# Substitutions in a minibinder against a Gene product 88 domain-containing protein

A tryptophan in a loop is the landmark of this site on the target, a Gene product 88 domain-containing protein from Actinomycetes. Nearby valines extend it into a hydrophobic patch, while the target's N-terminal stretch offers positively charged and polar side chains.

Target sequence: MNRPRKLLTQNREMKAIGVWNWTLPAWAGRLPDGRTYNTCPSAGICAQACYARHGTYTWPVVKAKHEANLTFLLDDPTGWENTMRTELAAPKFRGGWIRIHDSGDFFTDSYLTAWLRICHARPDTKFYCYTKEVDRFRRLVEPDPPRNFLWVYSYGGTQDNALDPDVDRVADVFPRQRRDRRRRMEFPR

Starting minibinder, 92 residues: DTEELKEELEEALAAFEANPESEEARGELVQVAFDTAVDIVMQNEDVDLSSENGKLLKKFAKEVLEYAKNGATPEQYISLGFMGIDLLERFQ

The two are predicted to dock like this:
Amino acid sequence: MNRPRKLLTQNREMKAIGVWNWTLPAWAGRLPDGRTYNTCPSAGICAQACYARHGTYTWPVVKAKHEANLTFLLDDPTGWENTMRTELAAPKFRGGWIRIHDSGDFFTDSYLTAWLRICHARPDTKFYCYTKEVDRFRRLVEPDPPRNFLWVYSYGGTQDNALDPDVDRVADVFPRQRRDRRRRMEFPR
Amino acid sequence: DTEELKEELEEALAAFEANPESEEARGELVQVAFDTAVDIVMQNEDVDLSSENGKLLKKFAKEVLEYAKNGATPEQYISLGFMGIDLLERFQ
């Protein structure tokens, strides 16, 4: 299971509104092959709340899916990028939304840059994320963001000091209490 | 999507039945069964695990992982394929 064929998944709620999800194992852990990982290096003390899952993510088969996703990305980042581009070529993604991770974060520059290339390659698809990687996004995204890529900085990370809610799109640690009336763009939660 | 997975699973099952010695056909069947298990679980997060459908889903998801890790007999792989098809119909 180290090379998933289909990278994007949906739950019922996402399916109803045309959203597809790319997910990694949350925060820190160990892969079945023994490697340790941290997909959320800027998560704060509340990292447990960010990755504490009770729904479908507690199923062993779903955990295996997320572990296979990370293993593919780590072992063959070029192959992962090509596979994602190929999957996104399907007509069902035109005009749709991709949630770039409901679990995990942009843990390296090269991983984020690969996503930015994917966004540019699929201008008819919309991408959105929540991230705690403020410094990385300030350097790599904010100077020239893809038109189809929307990001929100989530509080609860180690880089919260760099956030300015008067200019940044921001969200509370508990996304269900979002400040939606201040944002100027529409995207799924 | 359900219909897409059902078609893919039927195709992979038929290919394995035609050539049970093929490592490629076996691998494809297991992979499509894995995708099926993930999809059904994620679409049905409120499933009652004490229900007949919940018990079957749990058994299927467990067997997919078991067979992927440890292998199985040709009869077990074929049974896995039919279980996946049945579950796609039950959860549509």

All structures and changes in binding described here were predicted by computer, and none was measured experimentally.

In the starting design, the binder's helices 2 and 3 and the loop between them packed around target W59, V61 and V62. Acidic residues on helices 1 and 2 formed salt bridges with target R5, K6 and K92, and the end of helix 2 met target T9 through R12. Each trial was made on the best design so far, the incumbent, and compared with it.

## Trial 1: T2→Y, D35→N and Q43→A

Together, T2→Y, D35→N and Q43→A scored far below the starting design. In helix 2, neutral N35 packed on target K6 instead of pairing with R5, and binder E8 also lost its bridge to R5. A43 kept a backbone hydrogen bond to target R12 but gave up Q10 and N11. Y2, in helix 1, found no steady contact. Lost polar interactions may explain the drop, though no substitution was isolated.

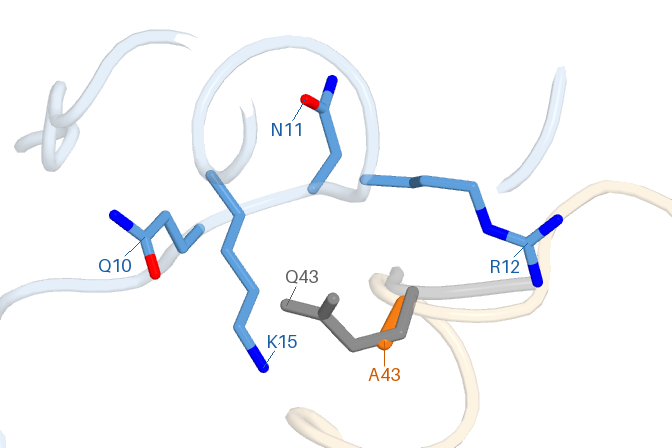
Q43→A is shown with the old side chain in gray, the new one in orange, and target Q10, N11, R12 and K15 in blue. Throughout, dashed lines are the polar contacts of just the one model drawn; the text counts only contacts that most of the models share.

## Trial 2: V38→W

V38→W came out far behind in the prediction. The valine in helix 2 had rested against target V61 and K65. Tryptophan left V61, reached T9, Q10 and V62, and hydrogen-bonded to target H66. Meanwhile, binder M42 lost target T9 and Q10, and binder N44 lost its hydrogen bond to R12. The large ring probably gained its contacts by displacing useful neighbors.

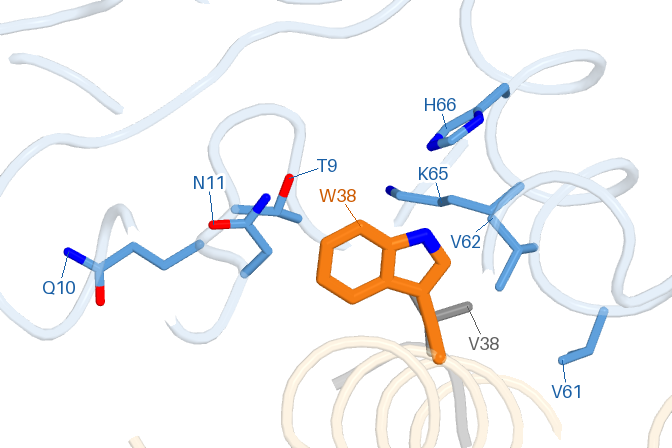
V38→W is shown among target T9, Q10, V61, V62, K65 and H66.

## Trial 3: D35→W

With D35→W, the design scored below the incumbent. Tryptophan lay against target K6, T9 and K65, but the aspartate's salt bridge to R5 disappeared, as did the bridge from binder E4 to target K6. In such basic surroundings, a negative charge appeared to be worth more than added packing.

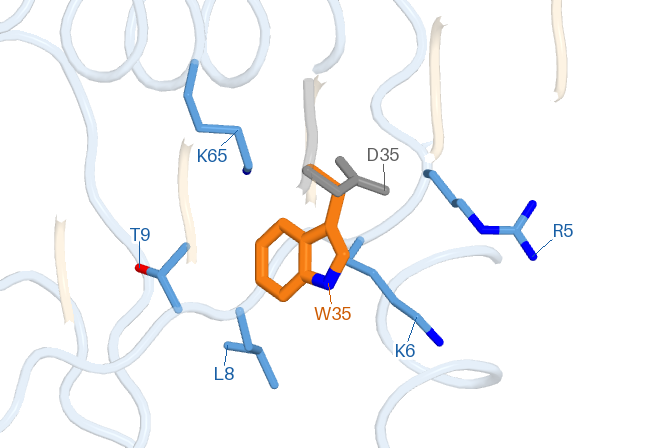
D35→W appears beside target R5, K6, T9 and K65.

## Trial 4: Q31→N

Q31→N scored about level with the incumbent and was not kept. Both amides packed against target R5 from helix 2, so shortening the side chain while preserving its chemistry seemed to matter little.

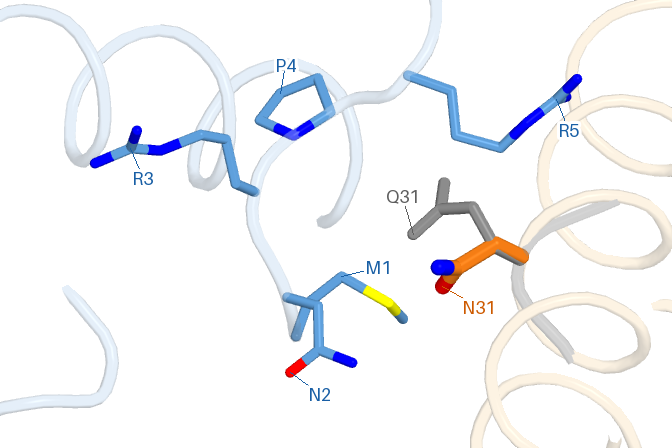
Q31→N is drawn with target M1 through R5.

## Trial 5: Q43→R, L65→F and A68→F

The prediction put Q43→R, L65→F and A68→F behind the incumbent. R43 lost the glutamine's hydrogen bond to the backbone of target Q10 and brought a positive charge close to target K15. In helix 3, F65 added target A64 to its contacts and F68 stayed on M1. Charge repulsion was a plausible cost, but the bulkier rings could also have contributed.

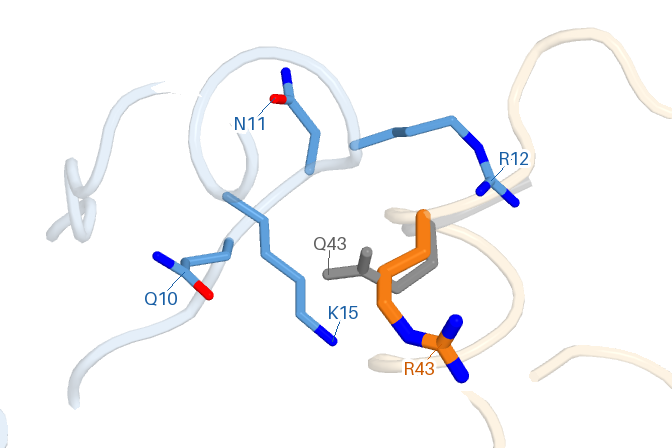
Q43→R is shown near target Q10, N11, R12 and K15.

## Trial 6: E8→D, V47→M and K58→I

The combination of E8→D, V47→M and K58→I came out roughly even, leaving the incumbent in place. In helix 1, the shorter D8 still paired with target R5 but no longer with K6. Loop residue 47 went from grazing target W59 to having no stable contact, and I58 in helix 3 leaned on W59 as the lysine had. These changes were either minor or offset one another.

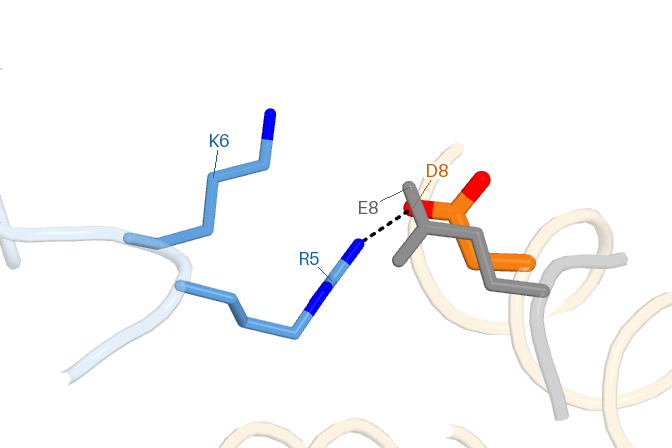
E8→D appears with target R5 and K6.

## Trial 7: E4→D, F34→K and A61→M

A design carrying E4→D, F34→K and A61→M scored far below the incumbent. In helix 2, F34 had covered target M1, V61, A64 and K65, whereas lysine only brushed N2 and V61. In helix 1, D4 lost the salt bridges to target K6 and K92. M61 in helix 3 retained target W59 and V61. Placing a charge on a largely hydrophobic surface probably hurt, although its effect could not be separated from the others.

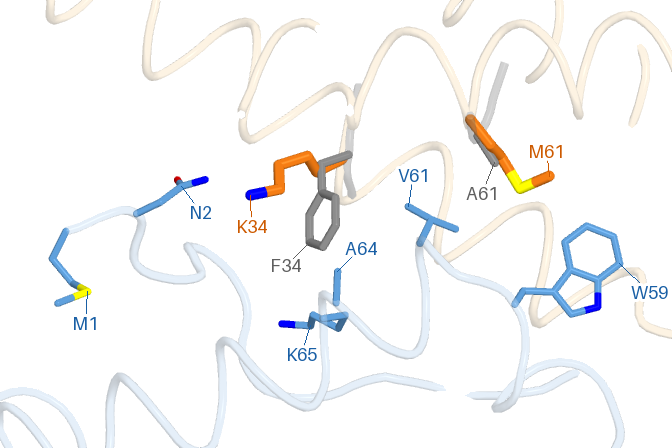
F34→K and A61→M are shown with target M1, W59, V61, A64 and K65.

## Trial 8: L65→P

L65→P fell behind in the prediction. Leucine had touched target P60 and V61, and proline retained only V61. Proline also lacks the backbone amide hydrogen that a helix uses for hydrogen bonding, so strain in helix 3 may have compounded the lost packing.

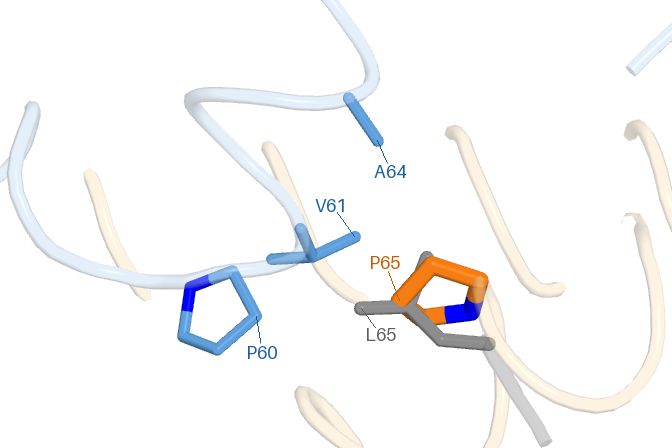
L65→P is drawn beside target P60, V61 and A64.

## Trial 9: E45→L

E45→L scored about the same as the incumbent and was set aside. The loop glutamate had packed against target T56, while leucine merely skimmed W59. Elsewhere, binder M42 traded target T9 for V62, and binder E8 and Q31 lost contact with R5. The contacts did not explain why these losses cost so little.

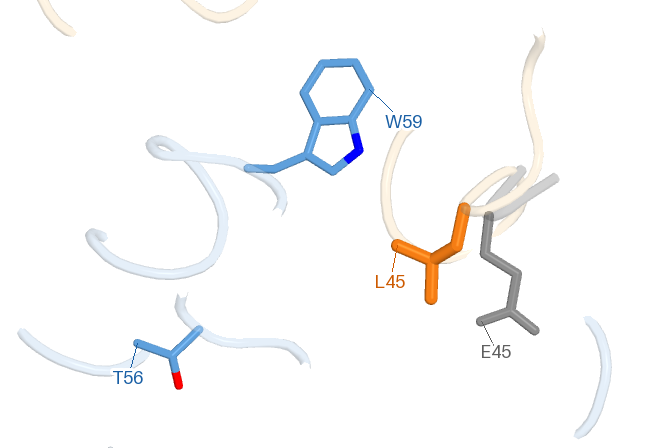
E45→L appears near target T56 and W59.

## Trial 10: F34→L, V41→I and A61→S

Together, F34→L, V41→I and A61→S scored above the starting design and gave a new incumbent. L34 held target M1, V61 and K65 while releasing A64. I41 in helix 2 brought an extra carbon to target T56, W59 and V62, and S61 remained against W59 and V61.

Nearby, binder D35 gained a salt bridge to target K65, binder V38 reached V62, and binder Q31 reached N2. Helix 2 may have settled more snugly into the site, but the credit belonged to the three substitutions as a group.

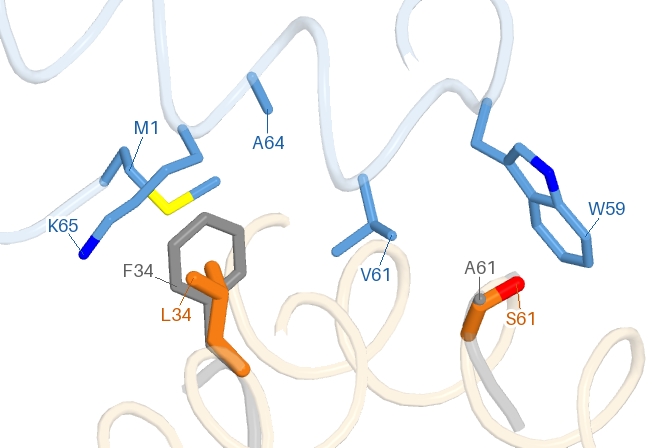
F34→L and A61→S are shown with target M1, W59, V61, A64 and K65.

## Trial 11: Q31→L, M42→S and L65→W

Q31→L, M42→S and L65→W came out far behind the new incumbent in the prediction. L31 preserved the contacts with target N2 and R5. Near the end of helix 2, the small S42 kept target N11 but lost T9 and Q10. W65 exchanged target V61 for A64, and binder L34, A37 and V38 all lost V61 too. The tryptophan may have wedged the hydrophobic patch open, though the serine offered another explanation.

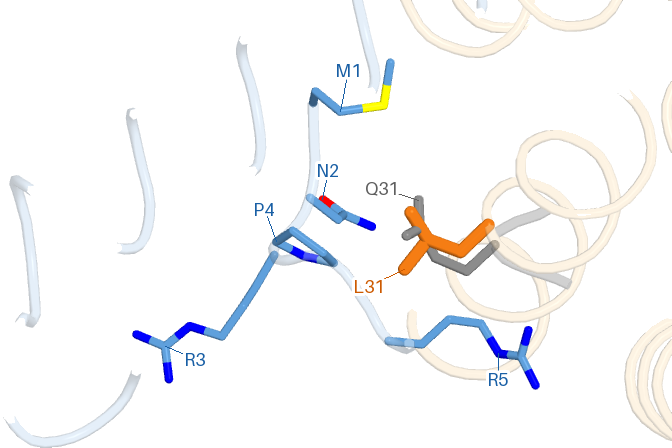
Q31→L is drawn alongside target M1 through R5.

## Trial 12: Q31→K

On its own, Q31→K scored below the incumbent. Lysine stayed on target R5 and hydrogen-bonded to the backbone of R3, but it left N2. Binder L34 lost target M1 and V61, and binder A68 also lost M1. The new hydrogen bond apparently did not repay that packing, and a positive charge may be unwelcome among arginines.

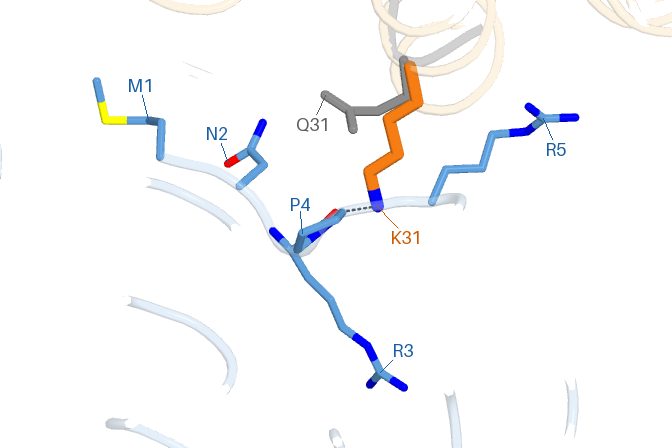
Q31→K appears with target M1, N2, R3, P4 and R5.

## Trial 13: E23→K

The prediction placed E23→K about level with the incumbent, which was retained. Neither side chain made steady contact with the target from this position in helix 2, which probably explains why even a charge reversal was tolerated.

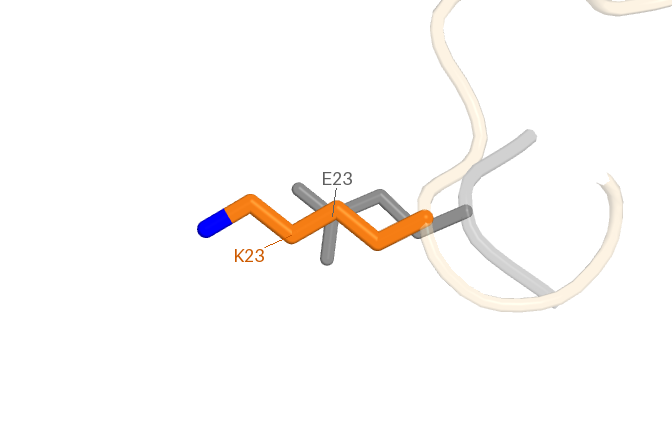
E23→K is shown with no target residue close enough to draw.

## Trial 14: L57→P

L57→P scored below the incumbent. The leucine in helix 3 had packed against target W59, and proline made no lasting contact. Binder K58 picked up W59, but binder S61 lost it, while binder L34 and A68 lost target K65 and M1, respectively. Such scattered changes suggested a disturbed helix as well as a missing hydrophobic side chain.

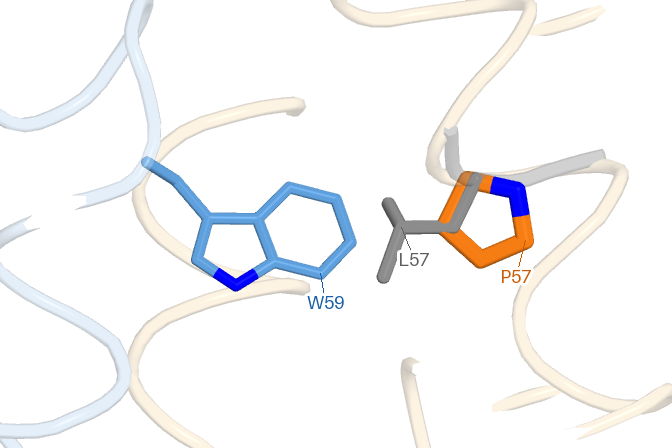
L57→P is drawn next to target W59.

## Trial 15: A37→L, I41→Y and A68→R

With A37→L, I41→Y and A68→R, the design came out far behind in the prediction. Previously, A37 in helix 2 had sat against target V61, I41 against T56, W59 and V62, and A68 against M1. The variant could not be placed reliably on the target, so its contacts were unknown. Every substitution added bulk, making crowding a reasonable but unconfirmed explanation.

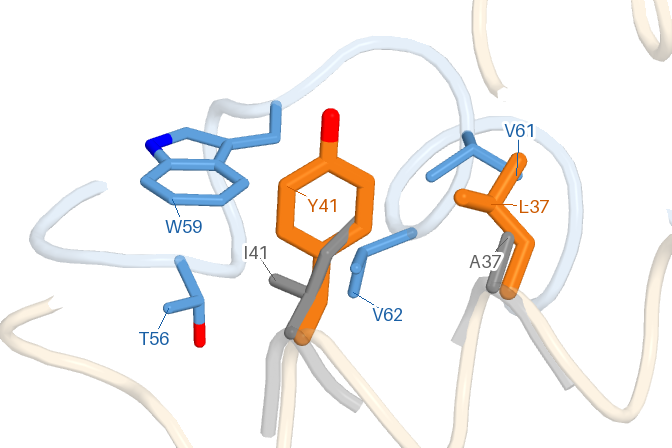
I41→Y and A37→L are shown with target T56, W59, V61 and V62.

## Trial 16: M42→V

The M42→V design scored below the incumbent. Methionine had stretched along target T9, Q10 and N11, whereas valine touched N11 and V62. Binder Q43 also lost a hydrogen bond to the backbone of target N11. A short, branched side chain seemed to lack the reach that this target loop called for.

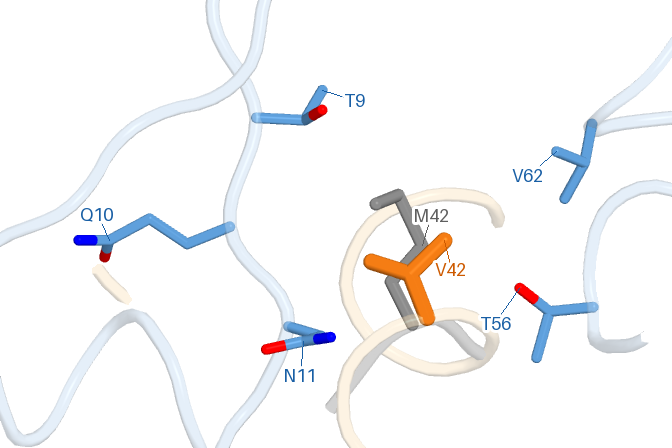
M42→V appears among target T9, Q10, N11, T56 and V62.

## Trial 17: Q31→M

Q31→M came out ahead in the prediction and was carried into the incumbent. Methionine packed against target N2 and R5, just as glutamine had, while binder L65 lost target V61, so the contacts alone did not explain the gain. A flexible, nonpolar chain may suit the hydrocarbon portion of target R5 better than an amide or a charged lysine. Leucine had been tried only alongside other substitutions and gave no clean test of that idea.

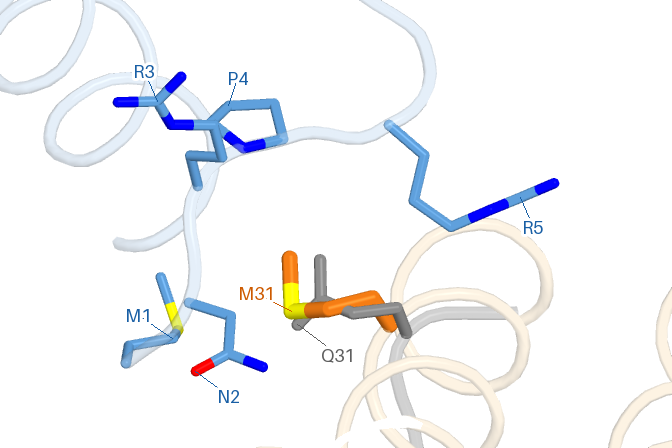
Q31→M is shown beside target M1 through R5.

## Trial 18: D35→E, I41→V and M42→D

Combined, D35→E, I41→V and M42→D scored below the incumbent. E35 kept the salt bridge to target R5 and hydrogen-bonded to the backbone of R5 and K6, but lost K65. V41 no longer reached target V62. D42 gave up target T9 and Q10 while forming a hydrogen bond to T56 and a backbone one to R12. The added polar contacts apparently failed to offset the losses, with no single substitution clearly responsible.

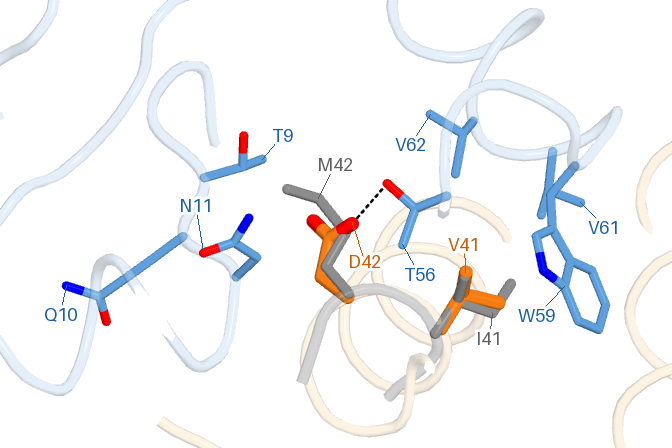
M42→D and I41→V are drawn with target T9, Q10, N11, T56, W59 and V62.

## The final design

The best design came from trial 17 and carried Q31→M, F34→L, V41→I and A61→S. It scored far above the start, and its interface was predicted with confidence.

Final sequence: DTEELKEELEEALAAFEANPESEEARGELVMVALDTAVDIIMQNEDVDLSSENGKLLKKFSKEVLEYAKNGATPEQYISLGFMGIDLLERFQ

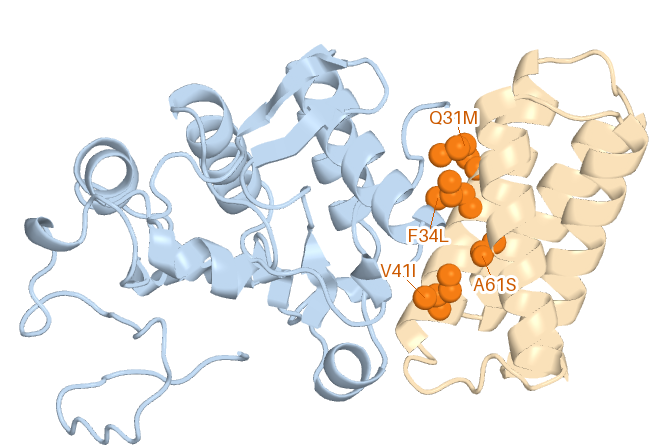
The whole final complex is shown with the target in pale blue, the binder in pale orange and the side chains that differ from the start as orange spheres.

## What this target wants from a binder

The predictions favored modestly sized side chains around target W59, V61 and V62. Binder L34, V38, I41, L49 and L57 supplied aliphatic packing, with small residues at 37 and 61. L65 and A68 covered target P60 and M1. The preference for L34, I41 and S61 was established only as a set.

Along the target's N-terminal stretch, the favored design kept acids at binder positions 4, 8, 28 and 35 to pair with target R5 and K6, with D35 also reaching K65. Methionine suited binder position 31, against target N2 and R5, and position 42, along T9 to N11. Binder Q43, N44 and E45 added hydrogen bonds to target Q10 through R12.

Single substitutions argued against tryptophan at binder positions 35 and 38, lysine at 31, valine at 42, and proline at 57 and 65. Combined trials cautioned, less directly, against positive charge at 34 or 43 and extra bulk around the hydrophobic patch. Overall, the predictions favored small refinements of fit over new contacts gained at the expense of existing packing and salt bridges.